Substitutions in an antibody against a glutaredoxin domain

A tyrosine in the CPYC motif is the landmark of this site. The target is a eukaryotic glutaredoxin domain-containing protein, and the binder is an antibody Fv. All structures and binding effects here are model predictions, not experimental findings.

Target sequence: MSTFFRRLFYTTTPAMSEAAKQKAQKLIDENAVMVFSKSYCPYCTATKTKLKGMGAKYNVLELDQIDDGSAIQDALEKITGQRSVPNIFIGQKHIGGNSDFQALDNSESLIKAAGAL

Starting binder: VH: EVQLQESGPGLVKPGGSLSLSCAASGFNFNIHGMSWVRQTPERGLEWVAYIHHGGFTSYAPSTVKGRFTVSRDNAKNTLYLQMNSLTSEDTAVYYCAAGAPGNMALLLYWGQGTLVTVSS VL: DIQMTQSPASLSASVGDRVTITCRASENVFYALAWYQQKPGKSPKLLVYNANSLEEGVPSRFSGSGSGTDFSLTISSLQPEDFATYYCQHTFKSPATFGSGTKLEIK

In silico complex, binder last:
Amino acid sequence: MSTFFRRLFYTTTPAMSEAAKQKAQKLIDENAVMVFSKSYCPYCTATKTKLKGMGAKYNVLELDQIDDGSAIQDALEKITGQRSVPNIFIGQKHIGGNSDFQALDNSESLIKAAGAL
Amino acid sequence: EVQLQESGPGLVKPGGSLSLSCAASGFNFNIHGMSWVRQTPERGLEWVAYIHHGGFTSYAPSTVKGRFTVSRDNAKNTLYLQMNSLTSEDTAVYYCAAGAPGNMALLLYWGQGTLVTVSS
Amino acid sequence: DIQMTQSPASLSASVGDRVTITCRASENVFYALAWYQQKPGKSPKLLVYNANSLEEGVPSRFSGSGSGTDFSLTISSLQPEDFATYYCQHTFKSPATFGSGTKLEIK
Repeated sequence: MSTFFRRLFYTTTPAMSEAAKQKAQKLIDENAVMVFSKSYCPYCTATKTKLKGMGAKYNVLELDQIDDGSAIQDALEKITGQRSVPNIFIGQKHIGGNSDFQALDNSESLIKAAGAL
Repeated sequence: EVQLQESGPGLVKPGGSLSLSCAASGFNFNIHGMSWVRQTPERGLEWVAYIHHGGFTSYAPSTVKGRFTVSRDNAKNTLYLQMNSLTSEDTAVYYCAAGAPGNMALLLYWGQGTLVTVSS
Repeated sequence: DIQMTQSPASLSASVGDRVTITCRASENVFYALAWYQQKPGKSPKLLVYNANSLEEGVPSRFSGSGSGTDFSLTISSLQPEDFATYYCQHTFKSPATFGSGTKLEIK
């Protein structure tokens, strides 16, 4: 394996970290409901199922399916203090993970106010 | 060193009110959802109220909701519980607890507990 | 609400014993289950989260297992400091209900 591929898959540089932070923040800013997810995670599935059942418009980024997924997860931890997935934002407000979202009595009202219902 | 310190014990007559506070130190209070959990020998551990780091609240079923109000002051690193219309069923040790970032139900840090007694 | 059924209610064991206690959820909580230890006069302490992940500083003799509705906590070789009450809790949604506890006593 070349040194170039090892650097792409095993380490994050300061430039990659800043790019990941900007990418994460842009997704948060541009989407009324944004879910950072991993495709194999049952908590992420439960979140998506609830959003789908409500008829909410939402965007998902599957961190396990992209090359910069680990760098984005690191950036989200710096922004929010949360490393775990799902990492959920509604109206640019950090909601948290699945248990935090499922606990919200007012989730429908928040999603409507964000323009995603 | 992480610390959660509940206000001192309370004795109140039925129908009365009591305010609890919990002072937090040694961790970033602003990113943690906070909970009140109470305990009796008969009922064990019972979740009472939750407040999200952004201020959204959730309460245990109808026996608590409407009588209790949870609030927080992130500038003071303090969690509050206002308890009104108290009955003997509310007698318990009350714990302040900090949830994990991204998982409010997972209680990482607990206070020492404070005894609330509702008695004539 | 999701009900957590914990068994046994109490258990007597000797230092060095292998002990297993169980917890059952009334509906699927996937692996969203935590275990807490509480010693007399003390507050609960988190031991295990997500069914089988040990909290930092918890001795490796503790292990959690299970998923869906059936979960267990095992202590592989009981130490004197392990005599306590153990609670399970689902962490899937609100309310995050607790089991009734298992009191582990010295034989």

H: and L: mark heavy and light chain residues, numbered sequentially along each chain, and target residues have no prefix. Initially the light chain covers P42 and Y43, CDR-H2 meets the strand containing H94 and I95, and CDR-H3 lies along G97, S99 and D100. Each variant is compared with the template, the best design so far.

It is H:I31Y with H:G102D that comes first, and the result is a far looser predicted binder than the template. Before the change, H:I31 in CDR-H1 rests on G81, and H:G102 in CDR-H3 makes a backbone-to-backbone hydrogen bond with G97. Afterwards the model cannot place the antibody reliably. Such a close approach may leave no room for aspartate, but the tyrosine could also be responsible.

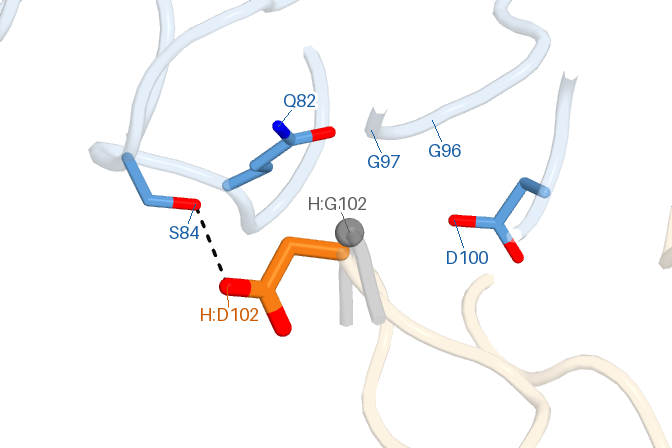
H:G102D near Q82, S84, G96, G97 and D100, with the old side chain gray, the new one orange and target residues blue. The close-ups each come from a single predicted structure, whose polar contacts are dashed; the discussion ignores those that don't recur across predictions.

Frankly, H:S58A with L:F92K looks like a large step backward in predicted binding. Serine and alanine at H:58 both only graze A103 and D105. In CDR-L3, L:F92 packs against A46, whereas lysine gives that up and merely brushes N98 and S99. Losing the nonpolar contact is the likelier cause, although neither substitution is tested alone.

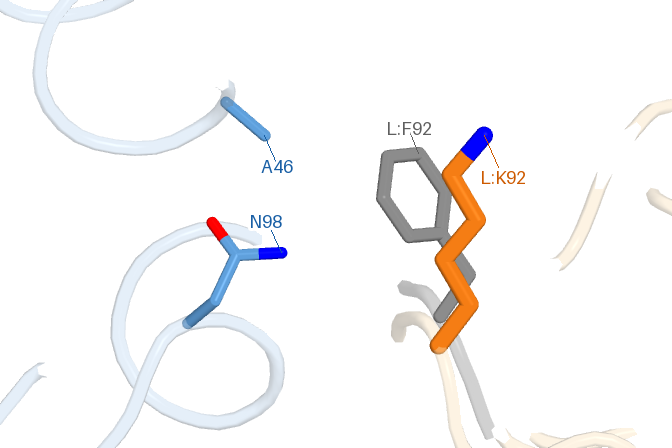
L:F92K with target residues A46 and N98.

With H:A105I, the binder is expected to hold the target about as before, so the template stays. Isoleucine at this CDR-H3 position packs against S99, which alanine hardly reaches. However, H:M104 loses its packing and backbone hydrogen bond with S99, and H:Y50 loses its hydrogen bond to D100. The extra bulk seems only to trade one contact for others.

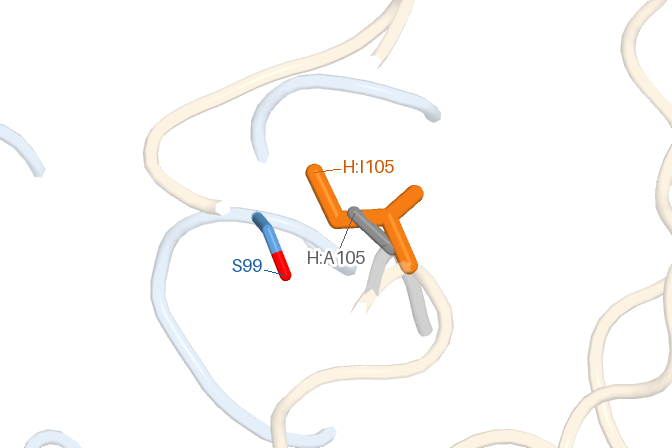
H:A105I beside target S99.

For H:G102A with L:S94A, the predicted effect on binding is strongly unfavorable. In the template, H:G102 bonds to the G97 backbone and L:S94 lies against A103, but the variant has no dependable placement. Even a methyl group may be too much at H:102, though the lost serine hydroxyl clouds that reading.

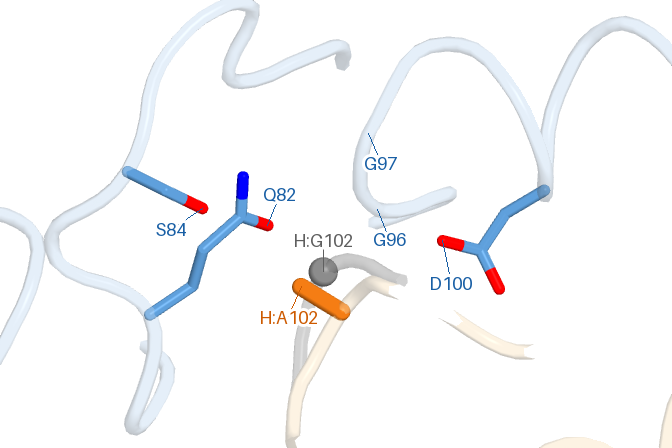
H:G102A among target residues Q82, S84, G96, G97 and D100.

H:M104K makes the binder far worse at holding the target, according to the model. The methionine packs against S99 and D100 while its backbone hydrogen bonds to both. With lysine, no convincing complex emerges. Nearby D100 might seem to invite a positive charge, but the position probably favors a nonpolar side chain, since sheltering a charge from water is costly.

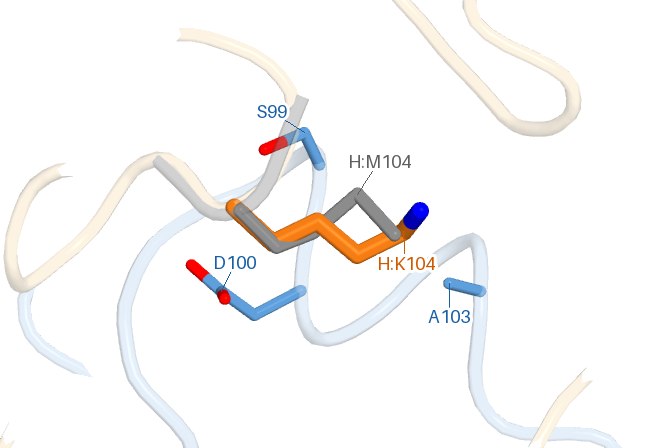
H:M104K with target residues S99, D100 and A103.

Between L:A32G and the template, the predicted advantage goes to the variant, which becomes the new template. Alanine at this CDR-L1 position presses on Y43, and glycine only skims it. Reduced contact does not itself explain a gain, though removing the methyl may let the loop settle more comfortably around the ring.

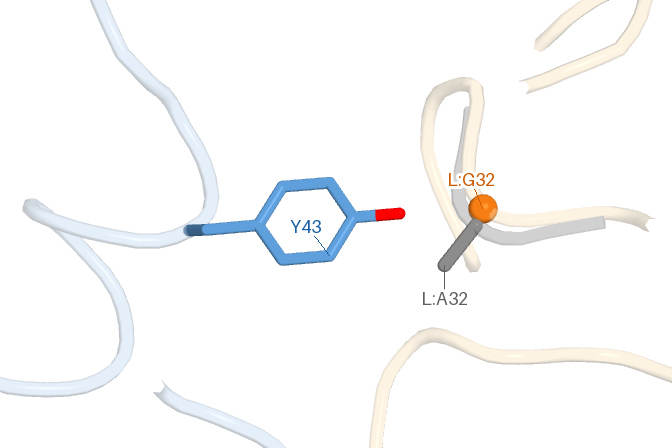
L:A32G beside target Y43.

Next it is H:H53S under evaluation, and it gives a looser predicted binder than the template. This CDR-H2 histidine packs against target H94 and hydrogen bonds to both its side chain and its backbone. Serine, apparently too short, keeps no lasting contact. New packing of H:F56 on I95 and H:P101 on G81 does not compensate, and H:Y50 also leaves A103.

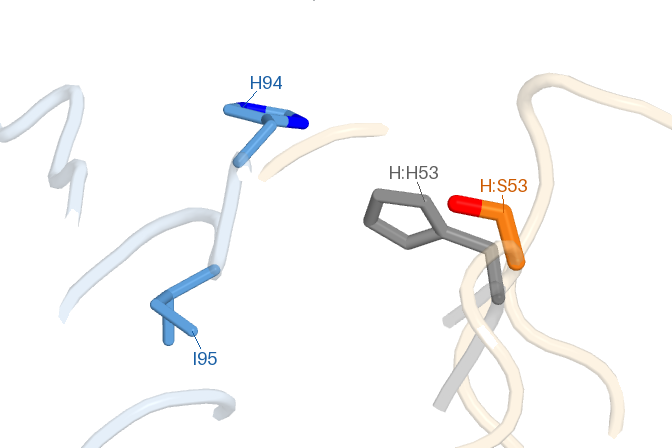
H:H53S with target residues H94 and I95.

The H:P101Q variant looks like a step backward in the predictions. Proline in CDR-H3 rests against Q82, and glutamine keeps that contact while adding a hydrogen bond to the G81 backbone. The contacts therefore do not account for the decline. Proline restricts its own backbone, and may help shape the loop just ahead of H:G102.

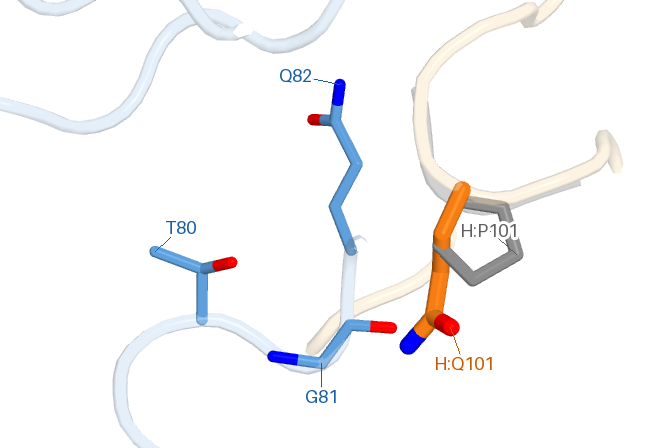
H:P101Q near target residues T80, G81 and Q82.

With L:K93N, the binder may well hold the target more avidly, the model suggests, and the substitution joins the template. Both lysine and asparagine at this CDR-L3 position lie against Q102, so no new contact explains the gain. A shorter, neutral amide may be easier to accommodate there than a long, charged chain.

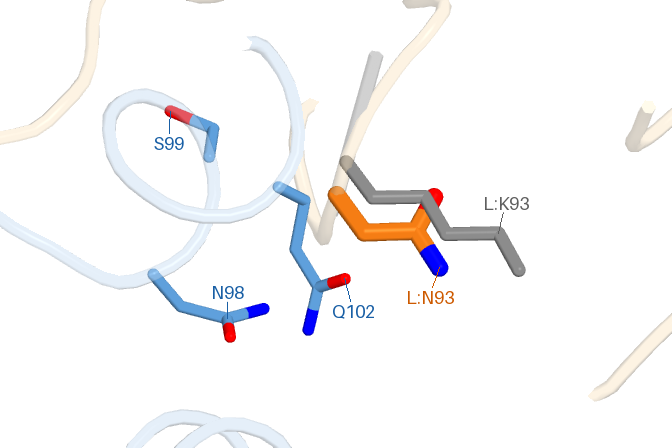
L:K93N near target residues N98, S99 and Q102.

On H:N103G, the computed verdict for binding is strongly unfavorable. The asparagine in CDR-H3 hydrogen bonds to S99 and, through backbone, to D100. Glycine still makes backbone hydrogen bonds with both, but has no side chain to offer, and H:I31 slips off G81. A second consecutive glycine may also leave the loop too flexible.

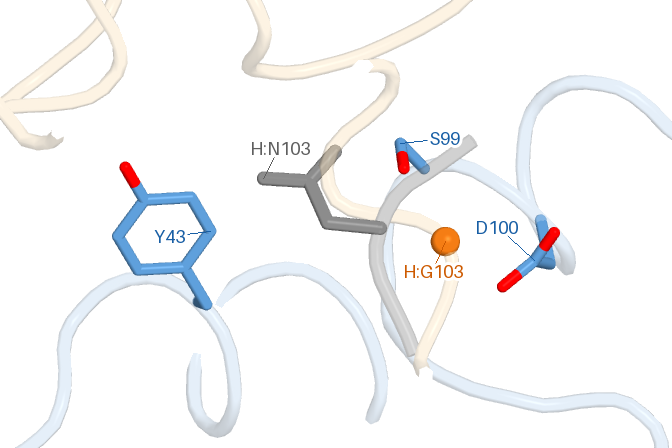
H:N103G with target residues Y43, S99 and D100.

Together, H:G33A and L:Y31D improve predicted binding, and both enter the template. In CDR-H1, the new alanine lightly touches D100, where glycine has no steady contact. In CDR-L1, tyrosine packing on P42 gives way to an aspartate hydrogen bond with Y43, a natural pairing of carboxylate and phenol. The bond from H:Y50 to D100 disappears. Neither substitution can take the credit alone.

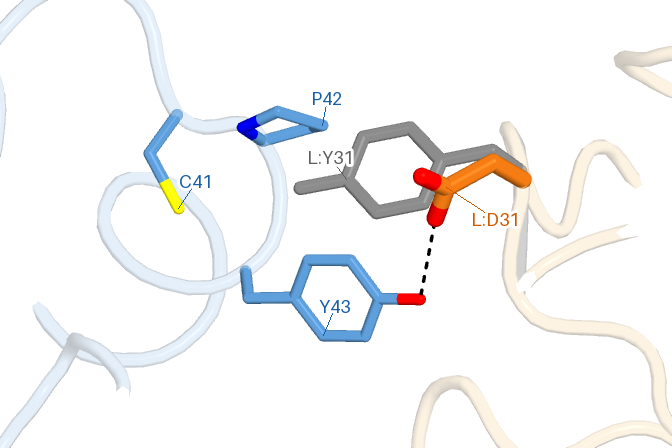
L:Y31D beside target residues C41, P42 and Y43.

Set H:G102E against the template, and the predicted advantage lies heavily with the template. Glutamate packs against S84, but the backbone bond to G97 is gone, along with H:P101 packing on Q82 and the backbone bond between H:N103 and D100. Gains in CDR-H2, including the return of the H:Y50 bond to D100, do not make up for this. This isolated change supports the inference, consistent with the aspartate and alanine variants, that H:102 has no room for a side chain.

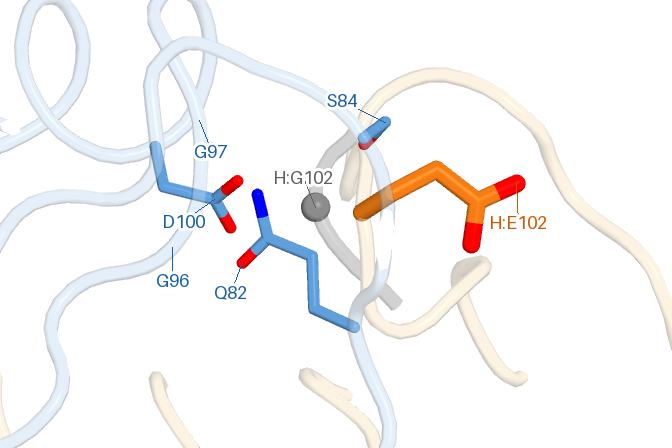
H:G102E among target residues Q82, S84, G96, G97 and D100.

When it is H:N103D being tested, the predicted binder is looser than the template. Aspartate keeps the hydrogen bonds to S99 and D100, so the contacts alone give no reason. It does bring a negative charge near D100 and remove an amide donor. Taken with the larger loss for glycine, this suggests the position needs both the shape and the neutrality of asparagine.

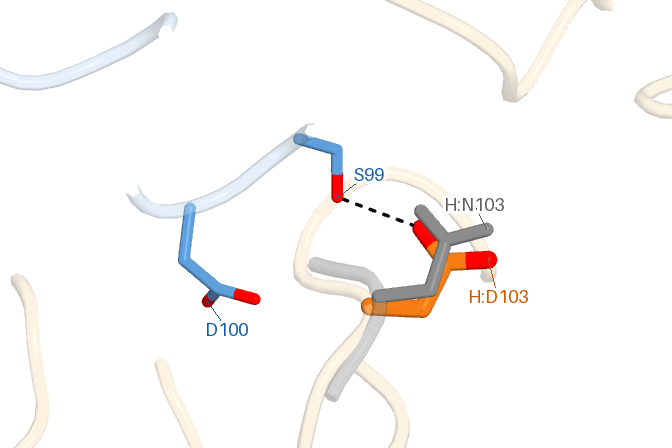
H:N103D with target residues S99 and D100.

In plain terms, H:A105Q with L:S94W looks like a setback for predicted binding. Glutamine packs against S99, which alanine only grazes, and tryptophan lies against Q102 and A103, as serine already does. Meanwhile L:F92 loses its contact with A46. The added bulk may displace CDR-L3, but we cannot say which substitution is responsible.

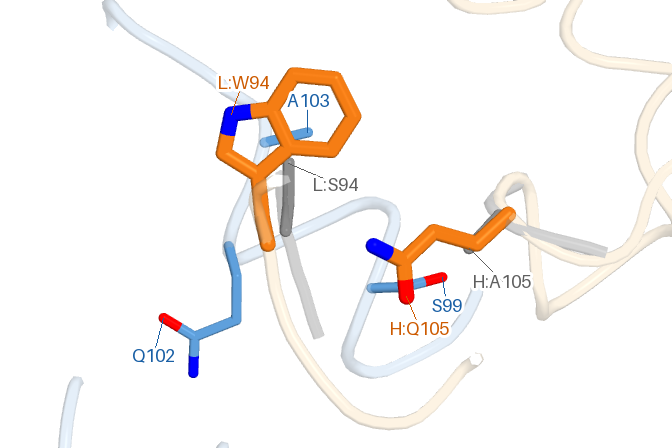
L:S94W and H:A105Q with target residues S99, Q102 and A103.

With H:Y59D, the model expects much the same binding, and the template is unchanged. The CDR-H2 tyrosine scarcely reaches D105, whereas aspartate lies against it, bringing like charges together. H:T57 gains a hydrogen bond to D105, while H:S58 loses one to the A103 backbone. These effects plausibly cancel.

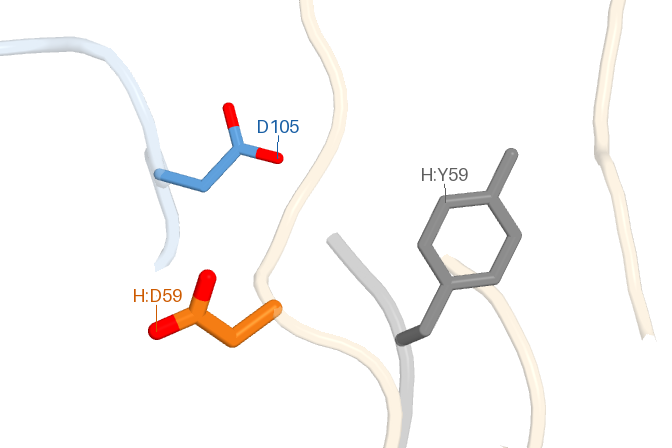
H:Y59D beside target D105, with the old binder superimposed on the new pose.

For H:M104A, the prediction for binding is unfavorable. In this template, methionine packs against S99, D100 and A103. Alanine loses all of that packing, although it makes backbone hydrogen bonds with S99 and D100, and H:A105 adds another with S99. Since lysine fares worse still, the position appears to need a side chain that is both long and uncharged.

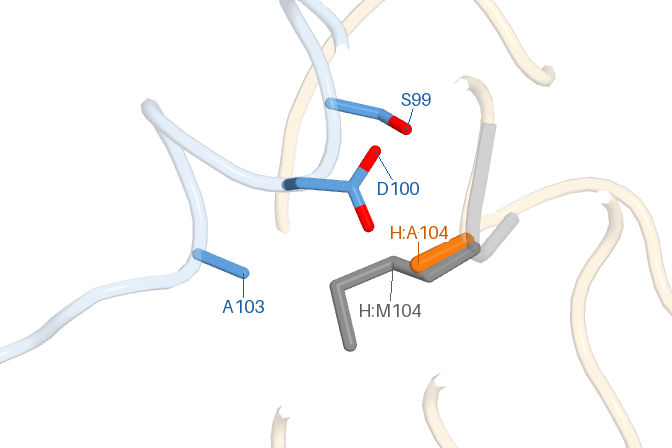
H:M104A with target residues S99, D100 and A103.

The best design overall carries H:G33A, L:Y31D, L:A32G and L:K93N. It is predicted to bind far better than the starting antibody, with a confidently modelled interface in which L:D31 and the backbone of L:G32 both hydrogen bond to Y43.

Final binder: VH: EVQLQESGPGLVKPGGSLSLSCAASGFNFNIHAMSWVRQTPERGLEWVAYIHHGGFTSYAPSTVKGRFTVSRDNAKNTLYLQMNSLTSEDTAVYYCAAGAPGNMALLLYWGQGTLVTVSS VL: DIQMTQSPASLSASVGDRVTITCRASENVFDGLAWYQQKPGKSPKLLVYNANSLEEGVPSRFSGSGSGTDFSLTISSLQPEDFATYYCQHTFNSPATFGSGTKLEIK

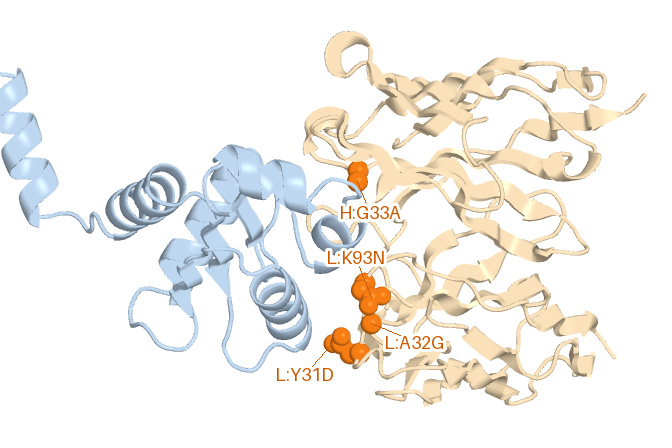
The final complex, with the target pale blue, the binder pale orange and side chains that differ from the start shown as orange spheres.

Against this target, the predictions favor a CDR-H3 fitted closely to the stretch from G97 to A103: proline at H:101, glycine at H:102, a neutral amide at H:103 and a long nonpolar side chain at H:104. Along the strand, they favor histidine at H:53 facing H94, in a loop where H:H52 also bonds to the target backbone and H:F56 covers K93, L104 and L110.

In the light chain, they favor glycine at L:32 beside Y43 and asparagine at L:93 beside Q102. Aspartate at L:31 and an aromatic ring at L:92, against P42, Y43 and A46, also appear suitable, though that evidence comes from paired substitutions. The predictions argue against side chains at H:102, charge at H:103 or H:104, and shortening H:H53 or H:M104, and they show no benefit from extra bulk at H:105.